# Side-chain changes in a nanobody against an HI0074 family protein

The target is a nucleotidyltransferase substrate binding protein of the HI0074 family, from Bacillota, possibly a single domain of it.

Target sequence: MKKLDNFSNCLTVLKNADFKMADNNEIYRTGVIGQFNLTFELAWKALQEVMKQHGVTDAQTGSPREILQLGYKLGFI

Starting nanobody: QVQLVESGGGLVQPGGSLRLSCAASGFSFSIYSMGWFRQDPGKEREFVAALNDDGSRTAYADSVKGRFTISRDNAKNTLYLQMNNPKPEDTAVYYCARTDDDDNLGLIRYYNYWGQGTQVTVSS

Here is the predicted structure of the unmutated complex.
């Protein structure tokens, strides 16, 4: 699952970030924020991918909020 | 928020070439499938070309296949359409668009974010 694998990799990068450096370095902090934003977008894209593979036709389109809500309602998360 | 800005349109001679660009901002461009559409005045917007996030999958309308090439540069957040051997029938406003659906690249109903368009005119 391409999006799920990418999400897991991005989450690992975020988990390994040096948050003390982010407090003291504006460029590094911007990078951490960007990584968080990318990880969030991959989370909902990965959920969309999984639900589509399980035959959930309502997952084909929708805002990030709608996809996350649908996934929660149906028990995927 | 999501912004898509097309450029590179203009007048081109039949048999020449033109490259359109679409600068994307306000989202993580590198993970979304993108497409080009076009529209004549008074007609419906029609599909031209699309590609997935890394460019490994592409789709083209039959009318442009072999002449137009879609590509992207994820480092520059830019989508491209290379228009080779354009014909008068290719005259239209060209739109950049983003879809959240990675499977149905050619279906306009899955494109929810649009640029304002750039005019391409192919002289007869």
């Amino acid at each position: 699952m391409k999006k799920l694998d990418n999400f897991s990799n991005c989450l690992t990068v975020l988990k390994n970030a040096d948050f003390k450096m982010a407090d003291n370095n504006e460029i590094y902090r911007t990078g951490v924020i960007g990584q968080f934003n990318l990880t969030f977008e991959l989370a909902w894209k990965a959920l969309q991918e999984v639900m589509k593979q399980h035959g959930v036709t309502d997952a084909q389109t929708g805002s990030p909020r709608e996809i996350l809500q649908l996934g929660y309602k149906l028990g995927f998360i | 928020q999501v912004q898509l800005v097309e450029s590179g349109g203009g007048l081109v001679q039949p048999g020449g070439s033109l490259r359109l660009s679409c600068a994307a901002s306000g989202f993580s461009f590198s993970i979304y499938s993108m497409g080009w559409f076009r529209q004549d005045p008074g007609k419906e917007r029609e599909f031209v070309a699309a590609l997935n996030d890394d460019g490994s999958r592409t789709a083209y309308a039959d009318s442009v296949k072999g002449r137009f090439t879609i590509s992207r540069d994820n480092a520059k957040n830019t989508l491209y359409l290379q228009m080779n051997n354009p014909k008068p029938e290719d005259t239209a406003v060209y739109y950049c668009a983003r879809t959240d659906d990675d499977d149905n690249l050619g279906l306009i109903r899955y494109y929810n974010y649009w640029g304002q368009g750039t005019q391409v005119t192919v002289s007869s």

Residues are numbered sequentially along each chain, not by an antibody scheme. All structures and shifts in binding here are computed, not measured.

The nanobody starts with all three CDRs against a largely helical surface. In CDR1, S28 and Y32 hydrogen-bond to target E41, Y32 rests against target W44, and I31 lies across target L38, E41 and L42. In CDR2, D53 forms salt bridges with target K2 and K3, and D54 with K2.

In CDR3, D100 touches target W44 and bonds through its backbone to target K45. Binder D102 pairs with that lysine, D101 and D103 pair with target K52, and Y110 leans on T61 in a target loop. This design is the first running best.

## D100Y + Y110K

D100Y + Y110K is predicted to weaken binding. The model cannot place this variant reliably, so its new contacts are unknown. A bulky ring may crowd the space beside target W44 and K45, while K110 brings positive charge toward a lysine-rich surface.

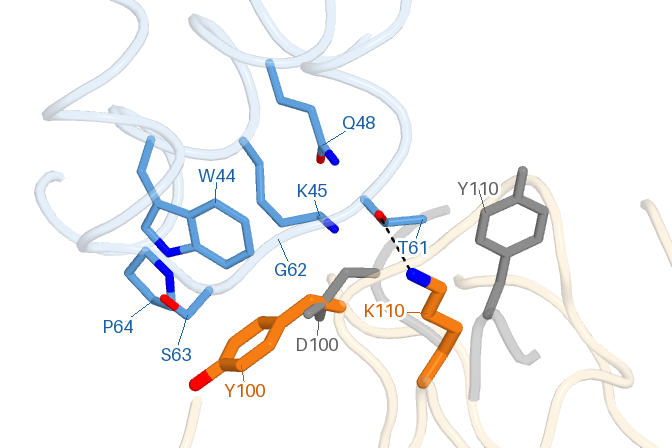
D100Y + Y110K near target W44, K45 and T61, with old side chains gray, new ones orange and target residues blue. Dashes in these pictures mark polar contacts in a single prediction; some don't hold up in repeat predictions, and the text doesn't count them.

## D100W + N104R

D100W + N104R also scores below the running best, with no dependable pose. Binder N104 only grazed target Q60, so it had little contact to lose. Both changes add bulk and make CDR3 less negative, which may suit the target's lysines poorly.

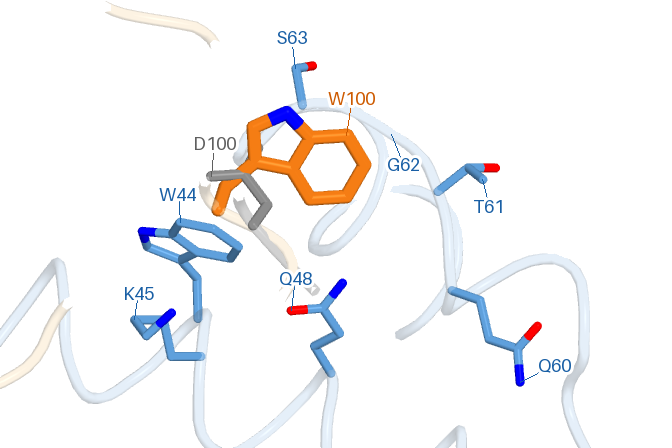
D100W beside target W44, K45 and Q48.

## Y32L + D54V

With Y32L + D54V, predicted binding is sharply reduced and the placement is uncertain. Leucine lacks the hydroxyl that bonded to target E41, and valine cannot form a salt bridge with target K2. Either loss could matter.

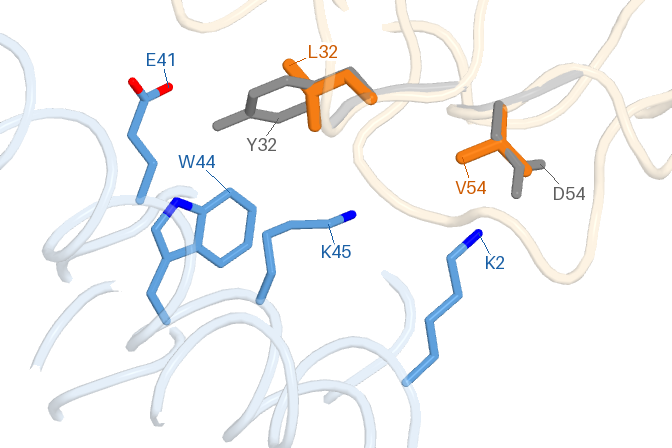
Y32L + D54V laid onto the earlier design's pose, with target K2, E41 and W44.

## F27L + I31V

F27L + I31V is expected to hurt binding. Binder F27 only brushed target E41, but I31 covered the nonpolar patch of target L38 and L42. A shorter valine might cover less of it, though the pose is too uncertain to tell.

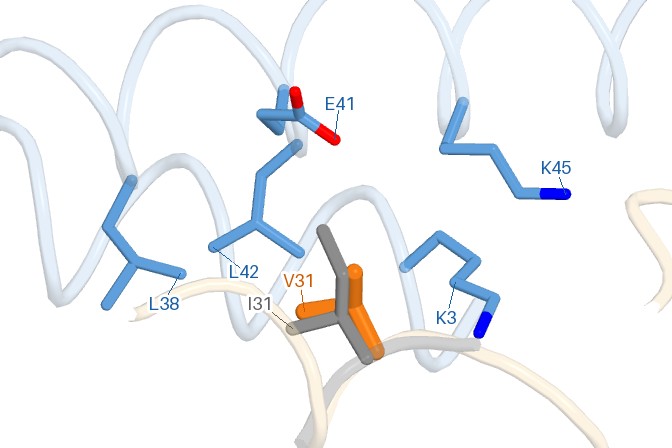
I31V facing target L38, E41 and L42.

## Y32R + D101E

Y32R + D101E is much less likely to bind, by the model, which finds no convincing placement. Arginine could in principle pair with target E41, but it gives up the ring that met target W44. Glutamate keeps the charge facing target K52 while altering its reach.

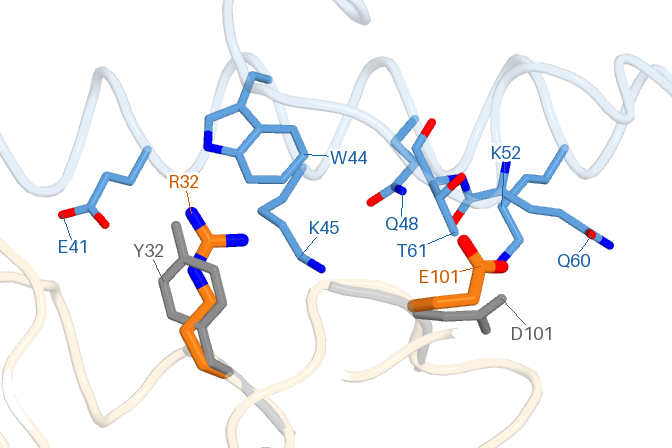
Y32R + D101E laid onto the earlier design's pose, near target E41, W44 and K52.

## N104D + G106S

N104D + G106S is predicted to strengthen binding. D104 skims target Q60 as the asparagine did, and position 106 still makes no lasting contact. The gains appear elsewhere: binder Y32 now meets target K45, Y110 settles against Q60, and N112 hydrogen-bonds to T61.

Extra negative charge may suit this surface, or serine may restrain CDR3 more than glycine did. Neither change is tested alone, and both carry forward in the new running best.

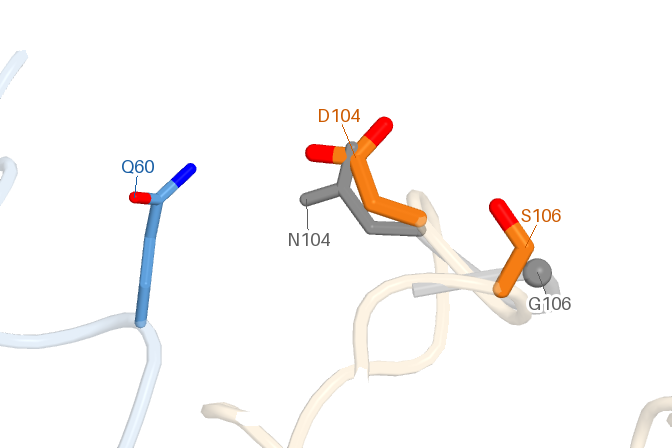
N104D + G106S, with target Q60.

## S30L + Y110L

S30L + Y110L scores far below the new running best and leaves the pose unresolved. Binder S30 had no stable contact, whereas Y110 lay against target Q60 and T61 and hydrogen-bonded to Q60. Leucine cannot make that bond, but this alone does not establish the cause.

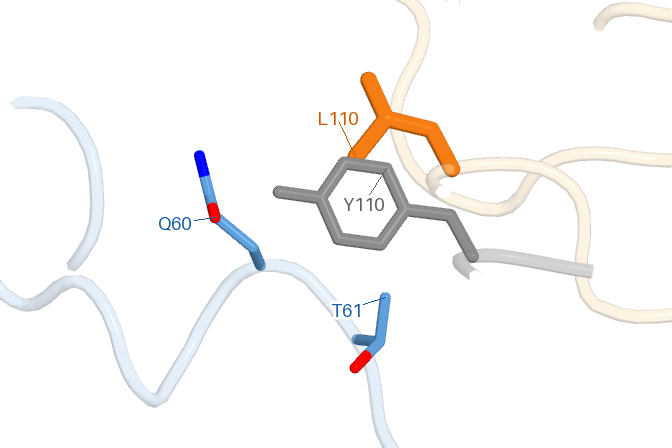
Y110L next to target Q60 and T61.

## S56G + R109E + Y110L

Predicted binding falls steeply with S56G + R109E + Y110L. Binder S56 had no lasting hold on the target, and R109 only a glancing contact with target T61. The variant reverses a charge and removes a ring near Q60 and T61, but without a trustworthy pose these effects cannot be separated.

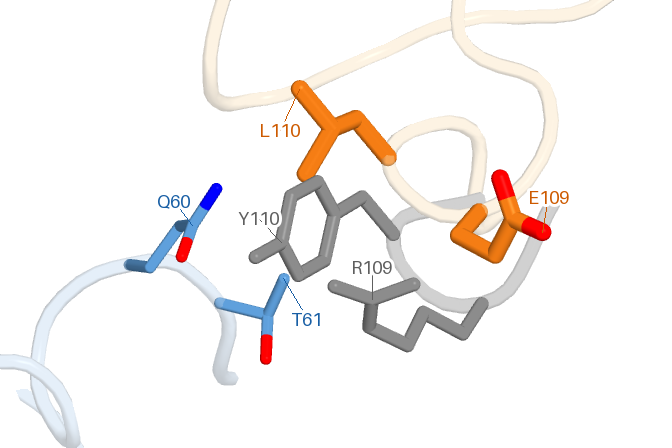
Y110L and R109E near target Q60 and T61.

## F27Y + Y110W + Y113F

F27Y + Y110W + Y113F is expected to hurt considerably, and the model settles on no clear arrangement. Binder F27 was at the fringe of target E41, and Y113 at the fringe of target S63 and P64. All three positions stay aromatic, but tryptophan may be too large to fit against Q60 and T61.

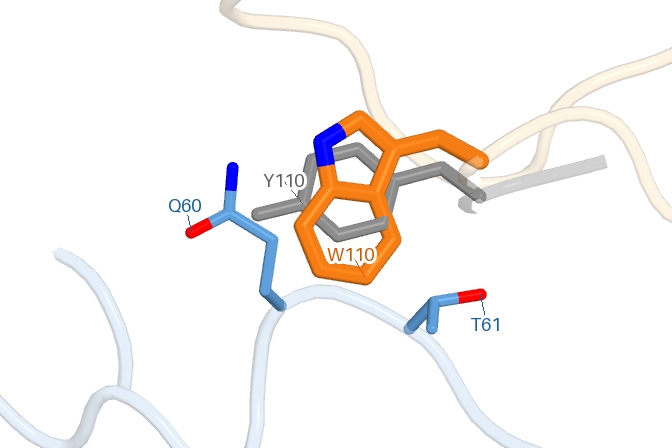
Y110W beside target Q60 and T61.

## S28T + I31V + D54S

S28T + I31V + D54S is predicted to weaken binding greatly, with no reliable pose. Threonine adds a methyl where binder S28 bonded to target E41. Valine trims the side chain over target L38 and L42, and serine removes a charge partner for K2. These modest changes all fall on contact residues, so their costs may add up.

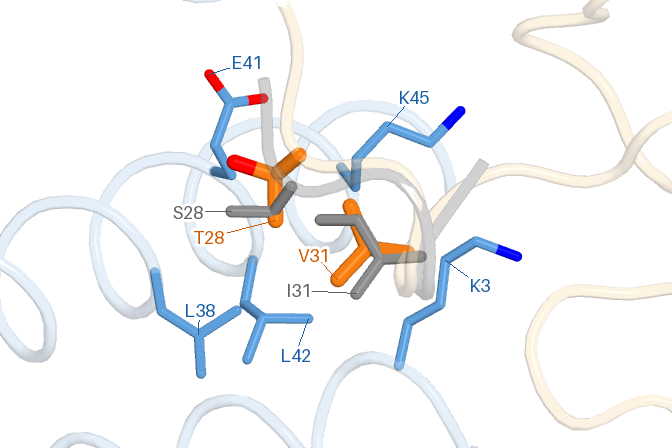
I31V and S28T near target L38, E41 and L42.

## F27V + S28T

By the model, F27V + S28T is far less likely to bind, and its position on the target is unclear. Threonine keeps a hydroxyl for target E41, but adjacent branched residues could reshape CDR1. Binder F27 hardly met the target, so its ring may serve to support the loop.

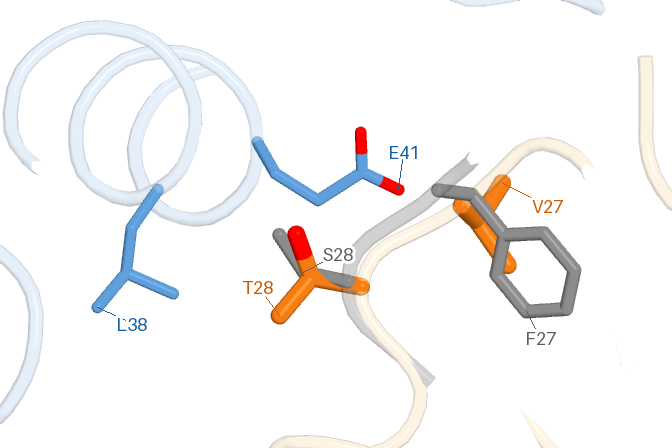
S28T + F27V, with target L38 and E41.

## S28T + D53S + D101N

S28T + D53S + D101N scores far below the running best and cannot be placed with confidence. Binder D53 paired with target K2 and K3, and D101 with target K52. Neutral replacements cannot keep those salt bridges, a plausible cost, although S28T may contribute too.

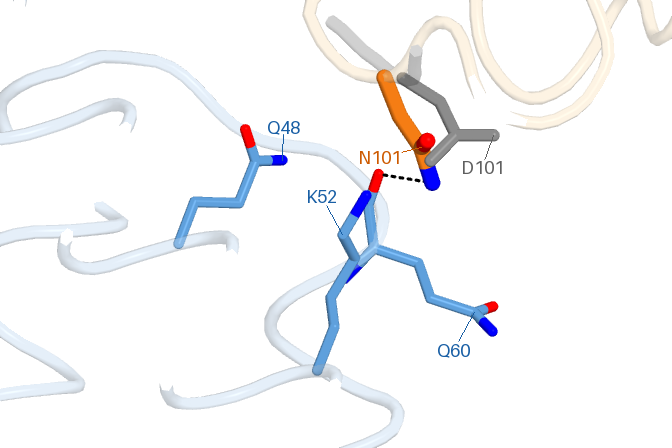
D101N near target Q48, K52 and Q60.

## S30L + T99S + Y110L

With S30L + T99S + Y110L, predicted binding is greatly improved. L110 stays against target Q60 and T61 without the tyrosine's hydrogen bond. Binder D101 now also touches Q60 and D102 gains a salt bridge with target K3, while I31 loses a backbone bond to K3. Positions 30 and 99 make no lasting contact before or after.

S30L + Y110L fared very poorly on the same parent, so T99S makes the difference in this combination. Its effect is presumably indirect: losing a methyl at the base of CDR3 may let the loop seat differently. All three changes carry forward in the new running best.

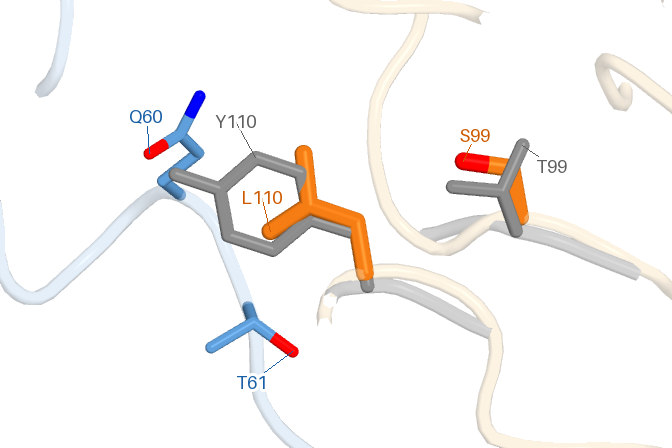
Y110L and T99S, with target Q60 and T61.

## I31R + D101L + L110F

I31R + D101L + L110F is expected to hurt badly and yields no credible pose. Arginine puts a charge where binder I31 met target E41 and L42. Leucine cannot keep the salt bridge from D101 to target K52, and phenylalanine adds bulk against Q60 and T61. Any of these could be responsible.

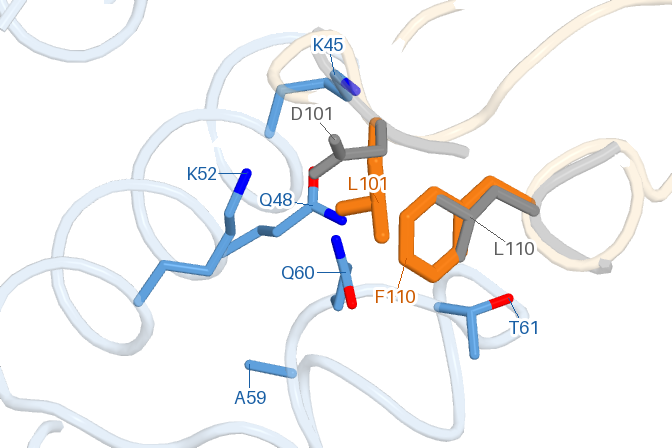
D101L and L110F laid onto the earlier design's pose, near target K52, Q60 and T61.

## D101G + R109N + L110Y

Predicted binding is much reduced by D101G + R109N + L110Y. G101 loses the salt bridge with target K52 and only skims Q48, Q60 and T61. N109 gives up the arginine's hydrogen bond to target Q60 and just brushes T61.

Binder D100 also loses its hold on target T61 and its bond to the G62 backbone, resting against W44 and G62 instead. Y110 regains a hydrogen bond to Q60, which apparently cannot offset these losses.

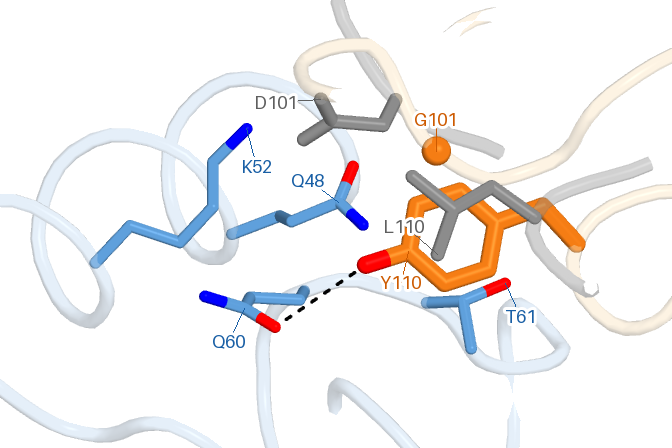
L110Y and D101G near target Q48, K52, Q60 and T61.

## I31N + D100R + D104S

I31N + D100R + D104S scores far below the running best, with no settled placement. Asparagine makes the contact with target L42 polar, and serine shortens a side chain that by now hydrogen-bonds to target Q60. Binder D100 bonded to target K45, Q48, T61 and G62, and a long, positive arginine probably fits that network poorly.

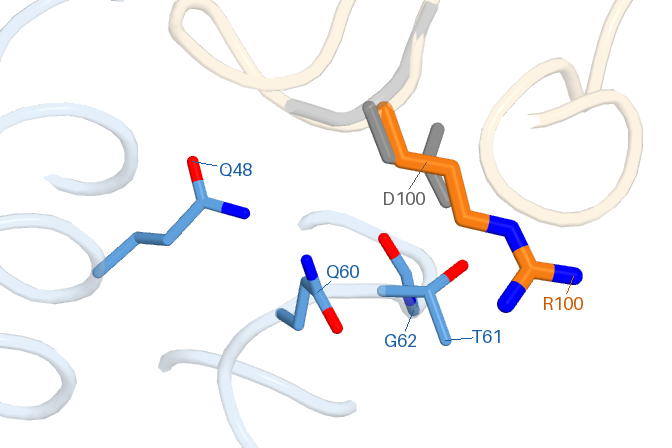
D100R laid onto the earlier design's pose, with target Q48, Q60, T61 and G62.

## What the predictions favor against this target

The best design overall carries S30L + T99S + N104D + G106S + Y110L. It is predicted to bind far better than the start, with a confidently modelled interface.

Final nanobody: QVQLVESGGGLVQPGGSLRLSCAASGFSFLIYSMGWFRQDPGKEREFVAALNDDGSRTAYADSVKGRFTISRDNAKNTLYLQMNNPKPEDTAVYYCARSDDDDDLSLIRLYNYWGQGTQVTVSS

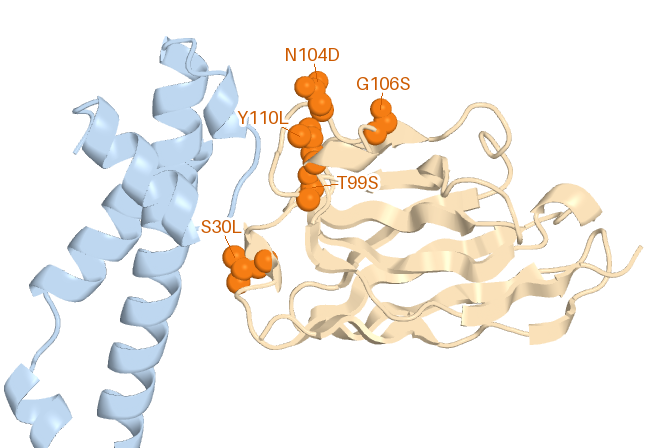
The final complex, with the target pale blue, the binder pale orange and side chains that differ from the start as orange spheres.

Most changes came in groups, so preferences at single positions are inferences. The predictions favor acidic partners for the target's lysines: binder D53 and D54 for K2, D53 and D102 for K3, D102 for K45, and D101 and D103 for K52. In CDR1, they favor a small hydroxyl at 28 for target E41, isoleucine at 31 against L42, and tyrosine at 32 for E41, W44 and K45.

Around target Q60, T61 and G62, the favored binder offers hydrogen bonds from D100, D104, R109 and N112. Leucine suits position 110 when serine occupies 99, a reminder that a residue with no target contact can decide a predicted outcome.

The predictions argue against removing the aspartates, putting bulky residues at 100, or disturbing CDR1 positions 27, 28, 31 and 32, even with similar side chains.